The target is the molybdopterin synthase sulfur carrier subunit: MVTVRYFAGARDAAGTETESVDATTAGELHAALVARHPALADVLPRCSLLVGGIRASTDATPIGTDETVDVLPPFAGG

The starting binder is an antibody Fv: VH: EVQLVESGGGLVQPGGSLRLSCAASGFTGDINIDHWVRQAPGKGLEWVAGIFTYEDDTYYADSVKGRFTISADTSKNTAYLQMNSLRAEDTAVYYCARTDLRVTTGMDYWGQGTLVTVSS VL: DIQMTQSPSSLSASVGDRVTITCRASQDILKFTAWYQQKPGKAPKLLISWADELQSGVPSRFSGSGSGTDFTLTISSLQPEDFATYYCQQIYDAPETFGQGTKVEIK

Folding the sequences together gives this model.
Amino acid sequence: MVTVRYFAGARDAAGTETESVDATTAGELHAALVARHPALADVLPRCSLLVGGIRASTDATPIGTDETVDVLPPFAGG
Amino acid sequence: EVQLVESGGGLVQPGGSLRLSCAASGFTGDINIDHWVRQAPGKGLEWVAGIFTYEDDTYYADSVKGRFTISADTSKNTAYLQMNSLRAEDTAVYYCARTDLRVTTGMDYWGQGTLVTVSS
Amino acid sequence: DIQMTQSPSSLSASVGDRVTITCRASQDILKFTAWYQQKPGKAPKLLISWADELQSGVPSRFSGSGSGTDFTLTISSLQPEDFATYYCQQIYDAPETFGQGTKVEIK
Repeated sequence: MVTVRYFAGARDAAGTETESVDATTAGELHAALVARHPALADVLPRCSLLVGGIRASTDATPIGTDETVDVLPPFAGG
Repeated sequence: EVQLVESGGGLVQPGGSLRLSCAASGFTGDINIDHWVRQAPGKGLEWVAGIFTYEDDTYYADSVKGRFTISADTSKNTAYLQMNSLRAEDTAVYYCARTDLRVTTGMDYWGQGTLVTVSS
Repeated sequence: DIQMTQSPSSLSASVGDRVTITCRASQDILKFTAWYQQKPGKAPKLLISWADELQSGVPSRFSGSGSGTDFTLTISSLQPEDFATYYCQQIYDAPETFGQGTKVEIK
């Protein structure tokens, strides 16, 4: 189980501040979060995911058991 | 107490250069965007540049791209705007601002502004 | 570039009035907006982010709404200290852009 924490506008889009999700990669997590919260479909690609405080750079980025993933709000640019 | 303080403004001739500084103090946030926003006399706000200091990603308004460079020194909690090839239309009060990305998506902190005058 | 068009450019209202300021984006920007208040000689102050999230310390008479292209800032009961210029902003794409401002004057 991975603990997901949503901040600022990402929190509003998800409708919750935190949740537990099964996922082993950033791509798997992305798909799981959008399935749970359809409103994230357009927002989440613009967010930054921090896996244990390190920005996930690819969908293949591994997520360990009991890790915390921070979903930071979108910002202009890339 | 949380503060942003700009410095480095002044009078400069067209084609000249200035470097603005934005010193931050009292901040505990670790994930920020630092911005420069300018306001010409009697006019509205214009976003100029931004930097995501966590990964040094930089972004610019088209009107300043190629002439201005934003940077940050996180060890000093200070952002900079290097302004080259200045033009009369760059005359404005320059504000630095900060977005604390763990808290908000807007610019929740602002400095007092520093005046840049570009005149012959 | 995404344009933000504010309306009206200025307005006069009495203390206690409901005031509505609108902002239209030139494309769908979801909820990627913010609203600022600026008093003469001072830096802007953030009121609302994410279209409708009230910034801490901002009076509850301020509210925001909207999604997509049309956004509003509402002051439910105008107070004398609300005399200021108000700006909307899009934060969807760089360059970030502001509306041209709405000056609110108290009658």

The site includes the target's strand residues F7, L50 and L72, helical stretches around G9 and R46, and a tail running through P73, P74 and F75. It mixes nonpolar surface with charged residues such as D12, R46 and R55. Binder residues are marked heavy or light, unmarked residues belong to the target, and numbering is sequential along each chain.

All structures and binding outcomes here are computed predictions, not laboratory measurements. Each mutant is built on and compared with the working design, the best so far.

Q: How does predicted affinity change with heavy I31F/light I91A?

A: It falls, and the starting binder remains the working design. Heavy I31 rests against L50 and L72, while light I91 only grazes F75 and A76. One swap adds bulk and the other removes it, but the mutant cannot be placed reliably on the target, so contacts cannot tell us which is responsible.

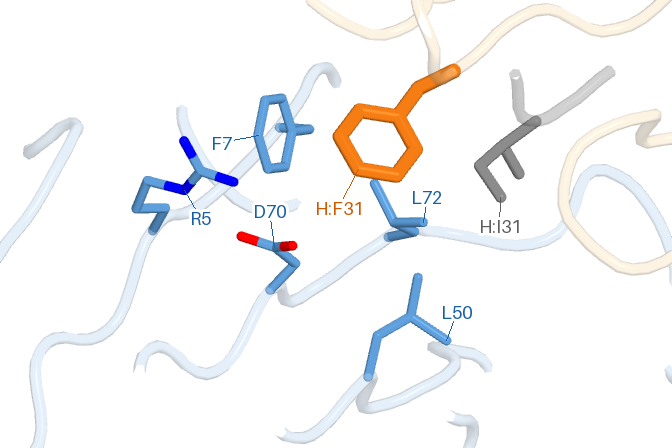
Heavy I31F is shown with F7, L50, D70 and L72, with the old side chain gray, the new one orange and target residues blue. Throughout, dashed lines are the polar contacts of just the one model drawn; a bond that most other predictions lack is treated as absent in the text.

Q: Is heavy T105D/light L30I/light Y92W predicted to weaken or strengthen the binder's grip?

A: Strengthen it, and this becomes the working design. In CDR-H3, heavy D105 keeps threonine's contact with P73, adds packing against A8 and hydrogen bonds to the G9 backbone, despite the like charge of D12 nearby. In CDR-L3, light W92 retains the packing and backbone hydrogen bond with R46, and its larger ring also reaches P74. Light I30 meets D42 as leucine does. Nearby, light F32 shifts from R46 to V43. The new contacts plausibly help, but this mutant cannot divide the credit.

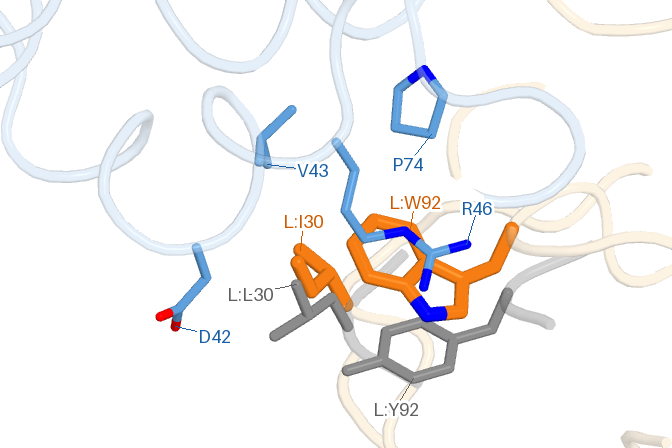
Light Y92W/light L30I is shown with D42, V43, R46 and P74.

Q: Is heavy L101F/light F32K/light W92Y a weaker or stronger partner for the target?

A: Much weaker, by prediction, so the swaps are dropped. In the working design, heavy L101 pairs its backbone with that of A8 and touches P73, light F32 lies against G9, V43 and P74, and light W92 covers R46 and P74. The mutant yields no trustworthy bound arrangement. Putting a charged lysine on nonpolar surface may be costly, though either companion swap could also contribute.

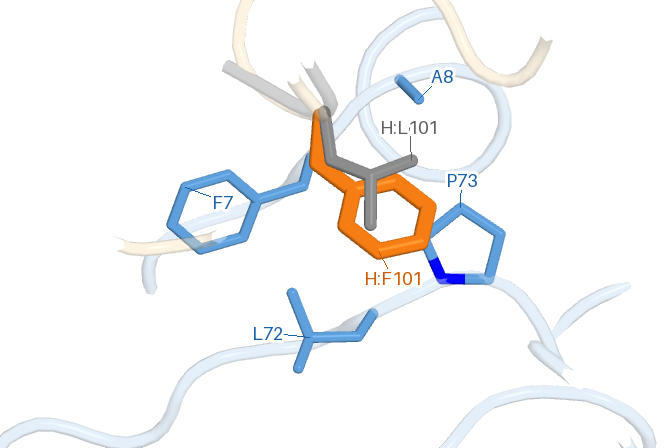
Heavy L101F is shown with F7, A8, L72 and P73.

Q: Is predicted binding lower or higher after heavy F52S/Y54D/R102K?

A: Lower, and the working design stands. In CDR-H2, serine gives up heavy F52's contact with L72, and aspartate trades heavy Y54's packing on L50 and G53 for a glancing touch of R55. Heavy K102 still meets F7 and no longer sits near the like charge of R5, but loses the backbone hydrogen bond to R11. Stripping two rings from a nonpolar patch is a likely cost, although it is not isolated.

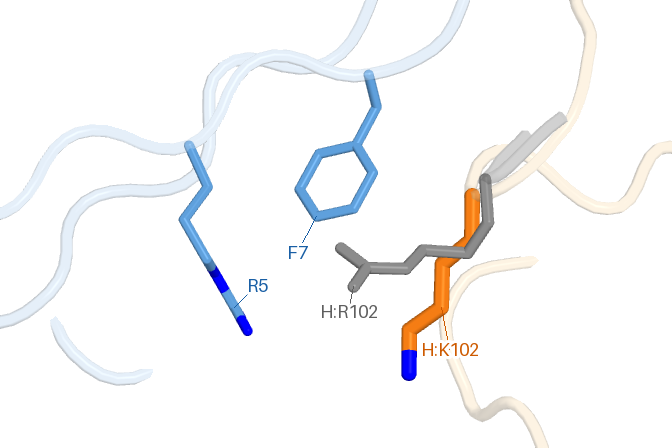
Heavy R102K is shown with R5 and F7.

Q: Does heavy I33T/heavy D105N/light W92F make a better or a worse binder?

A: A far worse predicted binder, which is set aside. Heavy T33 preserves the contact with F75, but heavy N105 merely brushes A8 and G9, without the hydrogen bond or P73 packing. Light F92 holds R46 and gains a backbone hydrogen bond with G77, yet leaves P74. Heavy L101 and light F32 also lose their proline contacts, suggesting a general loosening around P73 and P74.

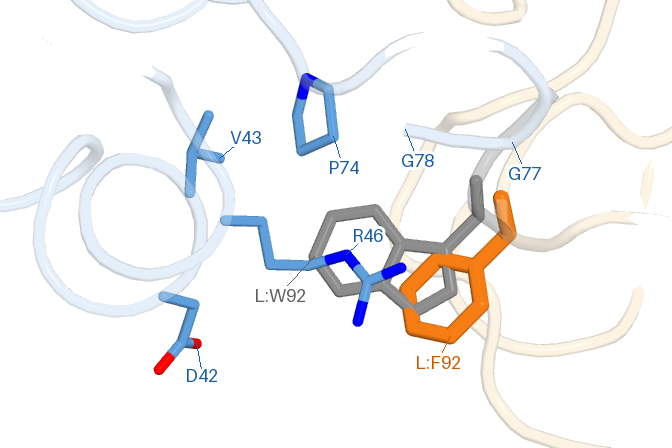
Light W92F is shown with R46, P74 and G77.

Q: Which tag fits heavy V103I: better, worse or tie?

A: A predicted tie, so valine stays. This CDR-H3 residue hydrogen bonds to R11 through its backbone both before and after the swap. The extra methylene finds no new contact, which probably explains the indifference.

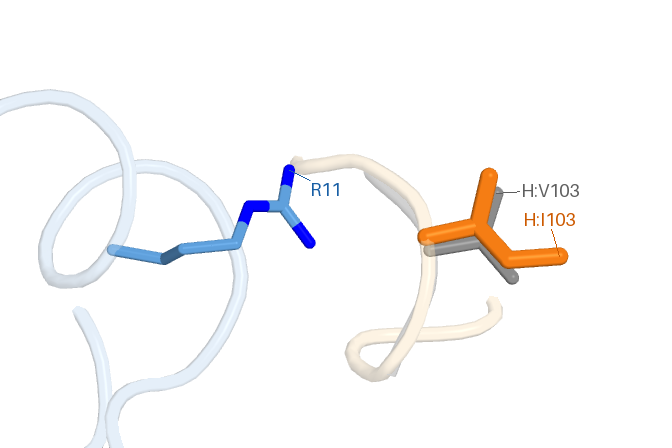
Heavy V103I is shown with R11.

Q: What happens to predicted affinity with light F32Y/D93G?

A: It falls sharply, and neither swap is kept. In CDR-L1, light Y32 retains P74 but loses G9 and V43. Glycine removes the salt bridge and packing between light D93 and R46, leaving only faint contact with R46 and A76. Either a poorly accommodated hydroxyl or the missing charge pair could account for the drop.

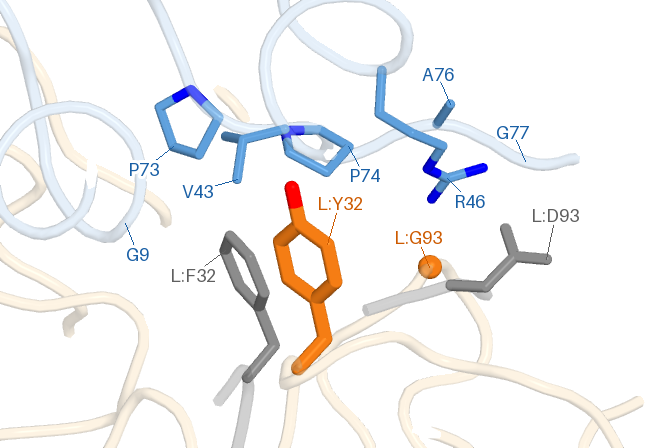
Light F32Y/D93G is shown with G9, V43, R46 and P74.

Q: Does heavy Y54F/T104R weaken or strengthen the modelled grip?

A: Neither, and the working design is unchanged. Heavy F54 sits against L50 and G53 just as tyrosine does, suggesting that the hydroxyl adds little. Heavy T104 skims A8, and arginine only skims A8 and R11, so its charge finds no partner.

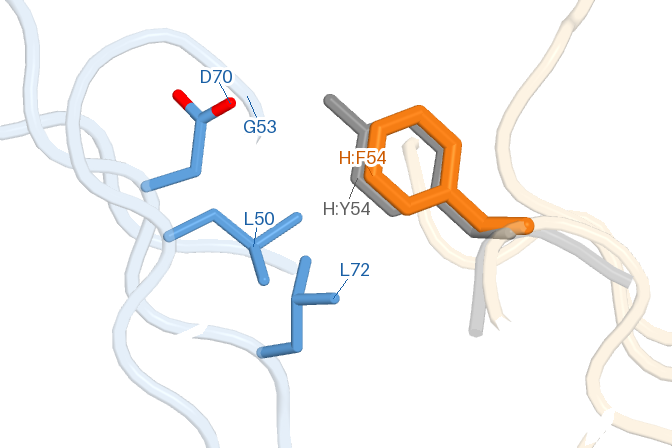
Heavy Y54F is shown with L50, G53, D70 and L72.

Q: Is the light E96M mutant a weaker or stronger partner?

A: Apparently neither, as modelled, so glutamate remains. Both side chains lie against F75 from CDR-L3. The contact seems to need a flexible stretch of carbon chain more than a charge.

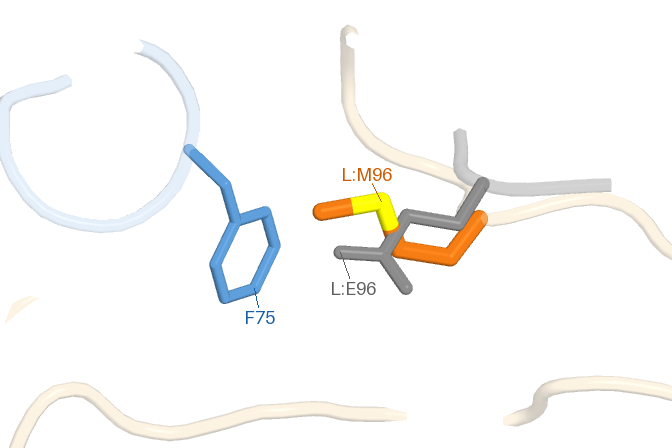
Light E96M is shown with F75.

Q: Is computed binding lower or higher after heavy I33L/light F32Y?

A: Much lower, and the mutant is discarded. Heavy L33 keeps isoleucine's contact with F75, whereas light Y32 again holds P74 but leaves G9 and V43. Both mutants carrying this tyrosine lose the same contacts and fare badly. That suggests the hydroxyl fits poorly here, though the swap is never tested alone.

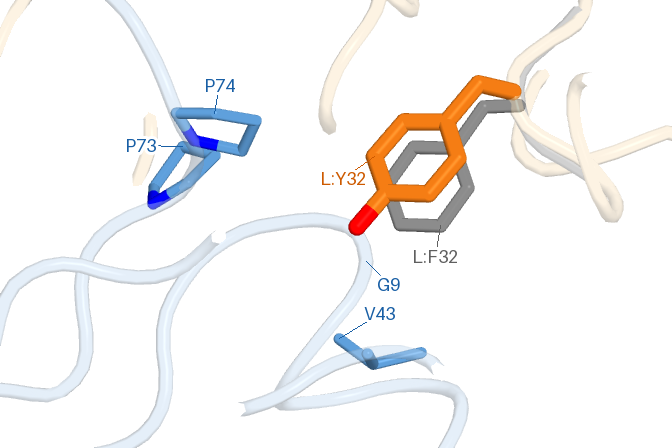
Light F32Y is shown with G9, V43, P73 and P74.

Q: Does heavy D105N alone give a better or a worse binder?

A: A far worse one in the prediction, so aspartate stays. Asparagine keeps the G9 hydrogen bond and P73 contact but stops packing against A8, and light E96 loses F75. Removing a negative charge near D12 might seem helpful, yet a carboxylate generally accepts hydrogen bonds from backbone NH groups more strongly than a neutral amide does. That advantage may outweigh the repulsion.

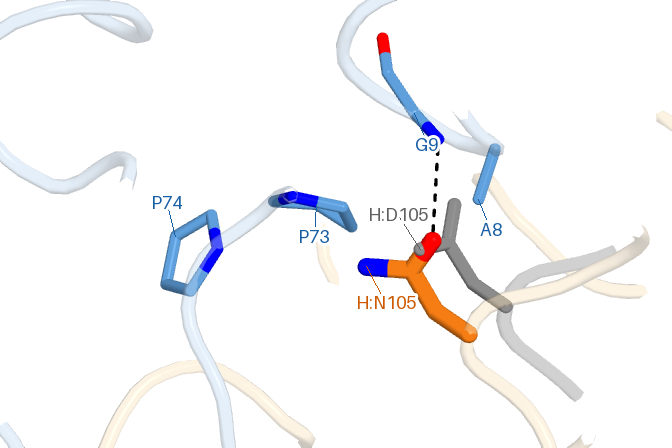
Heavy D105N is shown with A8, G9, P73 and P74.

Q: Is heavy I31L/heavy L101A/light Q55E best tagged better, worse or tie?

A: Worse in predicted binding, and nothing is carried forward. Heavy L31 keeps L72 but exchanges F7 for L50. Heavy A101 loses the A8 backbone pairing and P73 packing, and only grazes F7 and L72. Light position 55 has no lasting target contact in either form. The shortened CDR-H3 side chain is a plausible cause, but the swaps are not separated.

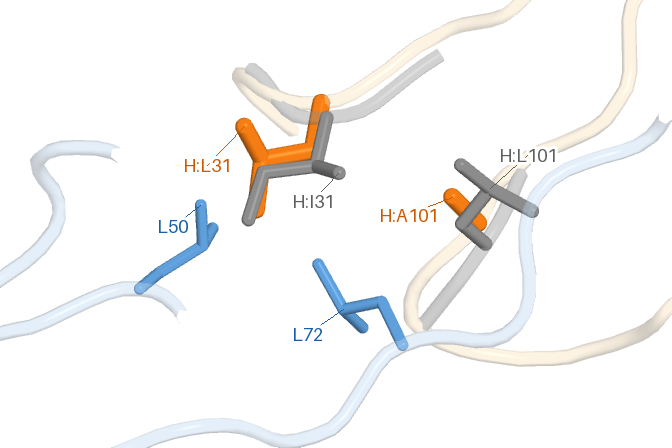
Heavy L101A/I31L is shown with L50 and L72, with the old binder overlaid on the new pose.

Q: How does predicted affinity respond to heavy D105T?

A: It falls, so aspartate is retained. Restoring the original threonine preserves P73 but forfeits A8 and the G9 hydrogen bond, and a new salt bridge from light K31 to D12 evidently does not compensate. Threonine and asparagine both lack the charge and the A8 packing, supporting a role for these features. The contacts do not explain why asparagine costs more.

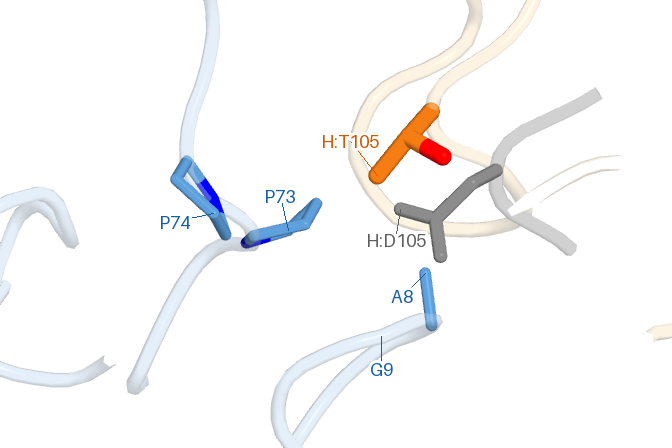
Heavy D105T is shown with A8, G9, P73 and P74.

Q: Is heavy Y54W expected to weaken or strengthen the grip?

A: Neither; the predicted grip is essentially unchanged, and tyrosine stays. Tryptophan keeps L50 and trades G53 for L72. With phenylalanine also tolerated, this position appears to accept various aromatic rings that cover L50.

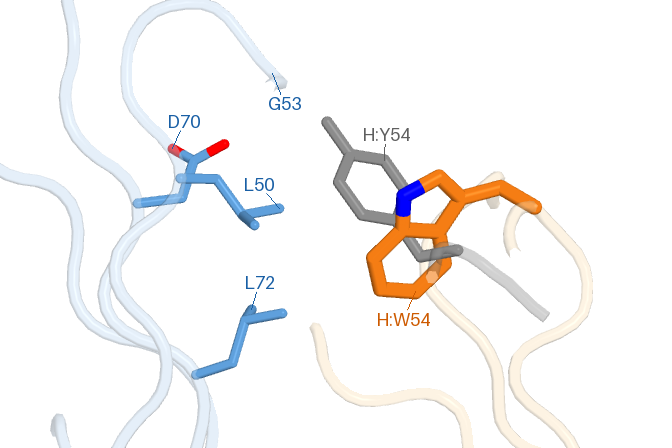
Heavy Y54W is shown with L50, G53, D70 and L72.

Q: Is heavy V103I/light A94E a weaker or stronger partner for the target?

A: Stronger, by prediction, and it becomes the working design. Heavy I103 maintains the backbone hydrogen bond to R11. In CDR-L3, light A94 rests on A76, whereas glutamate only brushes F75. Since heavy V103I alone ties, the gain probably comes from light A94E or the combination, but the contacts offer no clear reason.

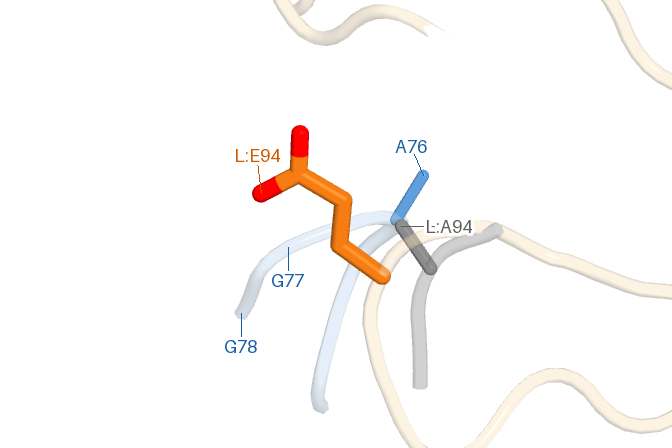
Light A94E is shown with A76, G77 and G78.

Q: Is predicted binding lower or higher after heavy I31F alone?

A: Higher, and the swap joins the working design. Here heavy I31 in CDR-H1 packs only against F7, while phenylalanine spans F7, L50, D70 and L72. Light E94 also settles against F75. A broad ring appears to cover this largely nonpolar strand surface more fully. The first mutant's decline may therefore reflect light I91A or the different surrounding sequence, a reminder that a losing combination can hide a useful swap.

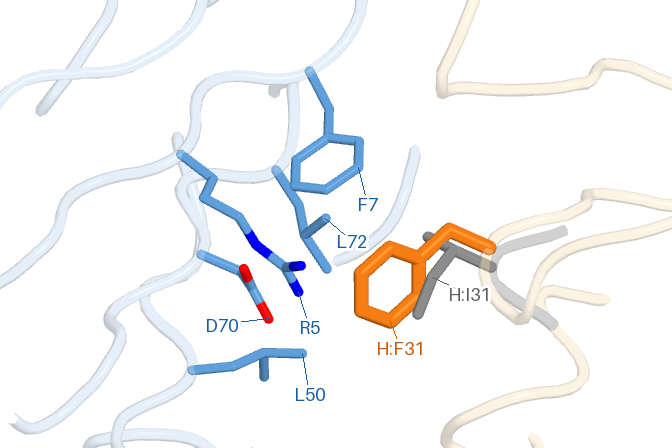
Heavy I31F is shown with F7, L50, D70 and L72.

Q: Does heavy D57V produce a better or a worse binder?

A: Neither; predicted binding stays comparable, and aspartate is kept. Valine loses the salt bridge from CDR-H2 to R55 and scarcely reaches G77 and G78. Meanwhile, heavy Y59 gains packing against G78 and a hydrogen bond to its backbone. These may offset the loss, or the salt bridge may simply be worth little.

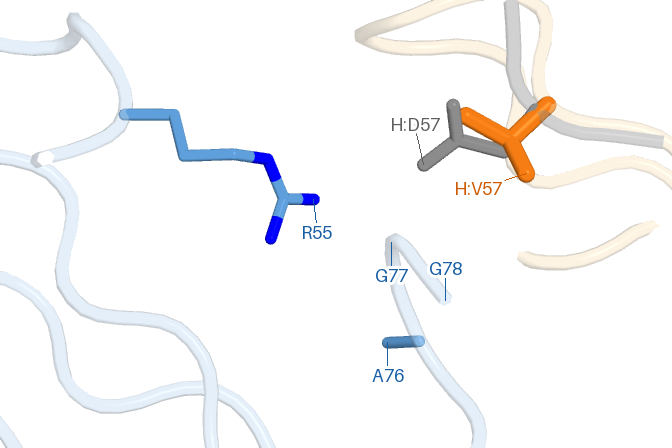
Heavy D57V is shown with R55, A76, G77 and G78.

The best design overall carries heavy I31F/V103I/T105D and light L30I/Y92W/A94E. It is predicted to bind far better than the starting binder, and its interface is modelled with confidence.

Its sequence is: VH: EVQLVESGGGLVQPGGSLRLSCAASGFTGDFNIDHWVRQAPGKGLEWVAGIFTYEDDTYYADSVKGRFTISADTSKNTAYLQMNSLRAEDTAVYYCARTDLRITDGMDYWGQGTLVTVSS VL: DIQMTQSPSSLSASVGDRVTITCRASQDIIKFTAWYQQKPGKAPKLLISWADELQSGVPSRFSGSGSGTDFTLTISSLQPEDFATYYCQQIWDEPETFGQGTKVEIK

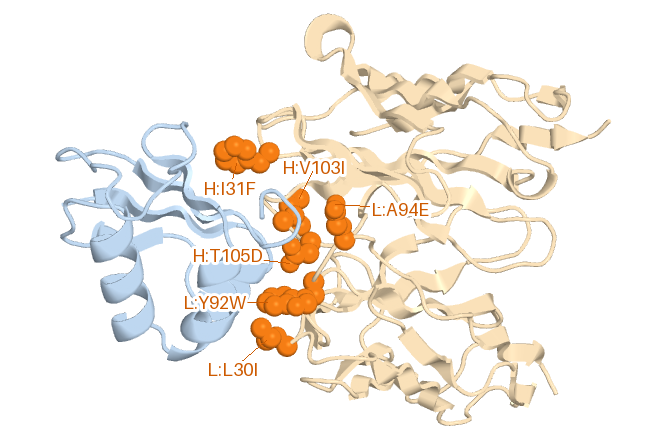
The whole final complex is shown with the target pale blue, the binder pale orange and side chains that differ from the start as orange spheres.

Against this target, the predictions favor broad nonpolar coverage supported by hydrogen bonds to the target's backbone. Single swaps give the clearest support to phenylalanine at heavy 31, over F7, L50 and L72, and aspartate at heavy 105, beside A8 and G9. Combined swaps suggest keeping heavy F52 on the strands, heavy L101, light F32 and light W92 around the two prolines, light D93 opposite R46, and light E94 by F75.

Heavy 54 accepts any of the aromatic rings tried, and heavy 57, 103 and 104 and light 96 tolerate their tested replacements. The predictions argue against asparagine or threonine at heavy 105, despite the nearby negative charge of D12. Less certainly, they also disfavor a hydroxyl or charge at light 32 and small side chains in place of those that cover the strands and prolines.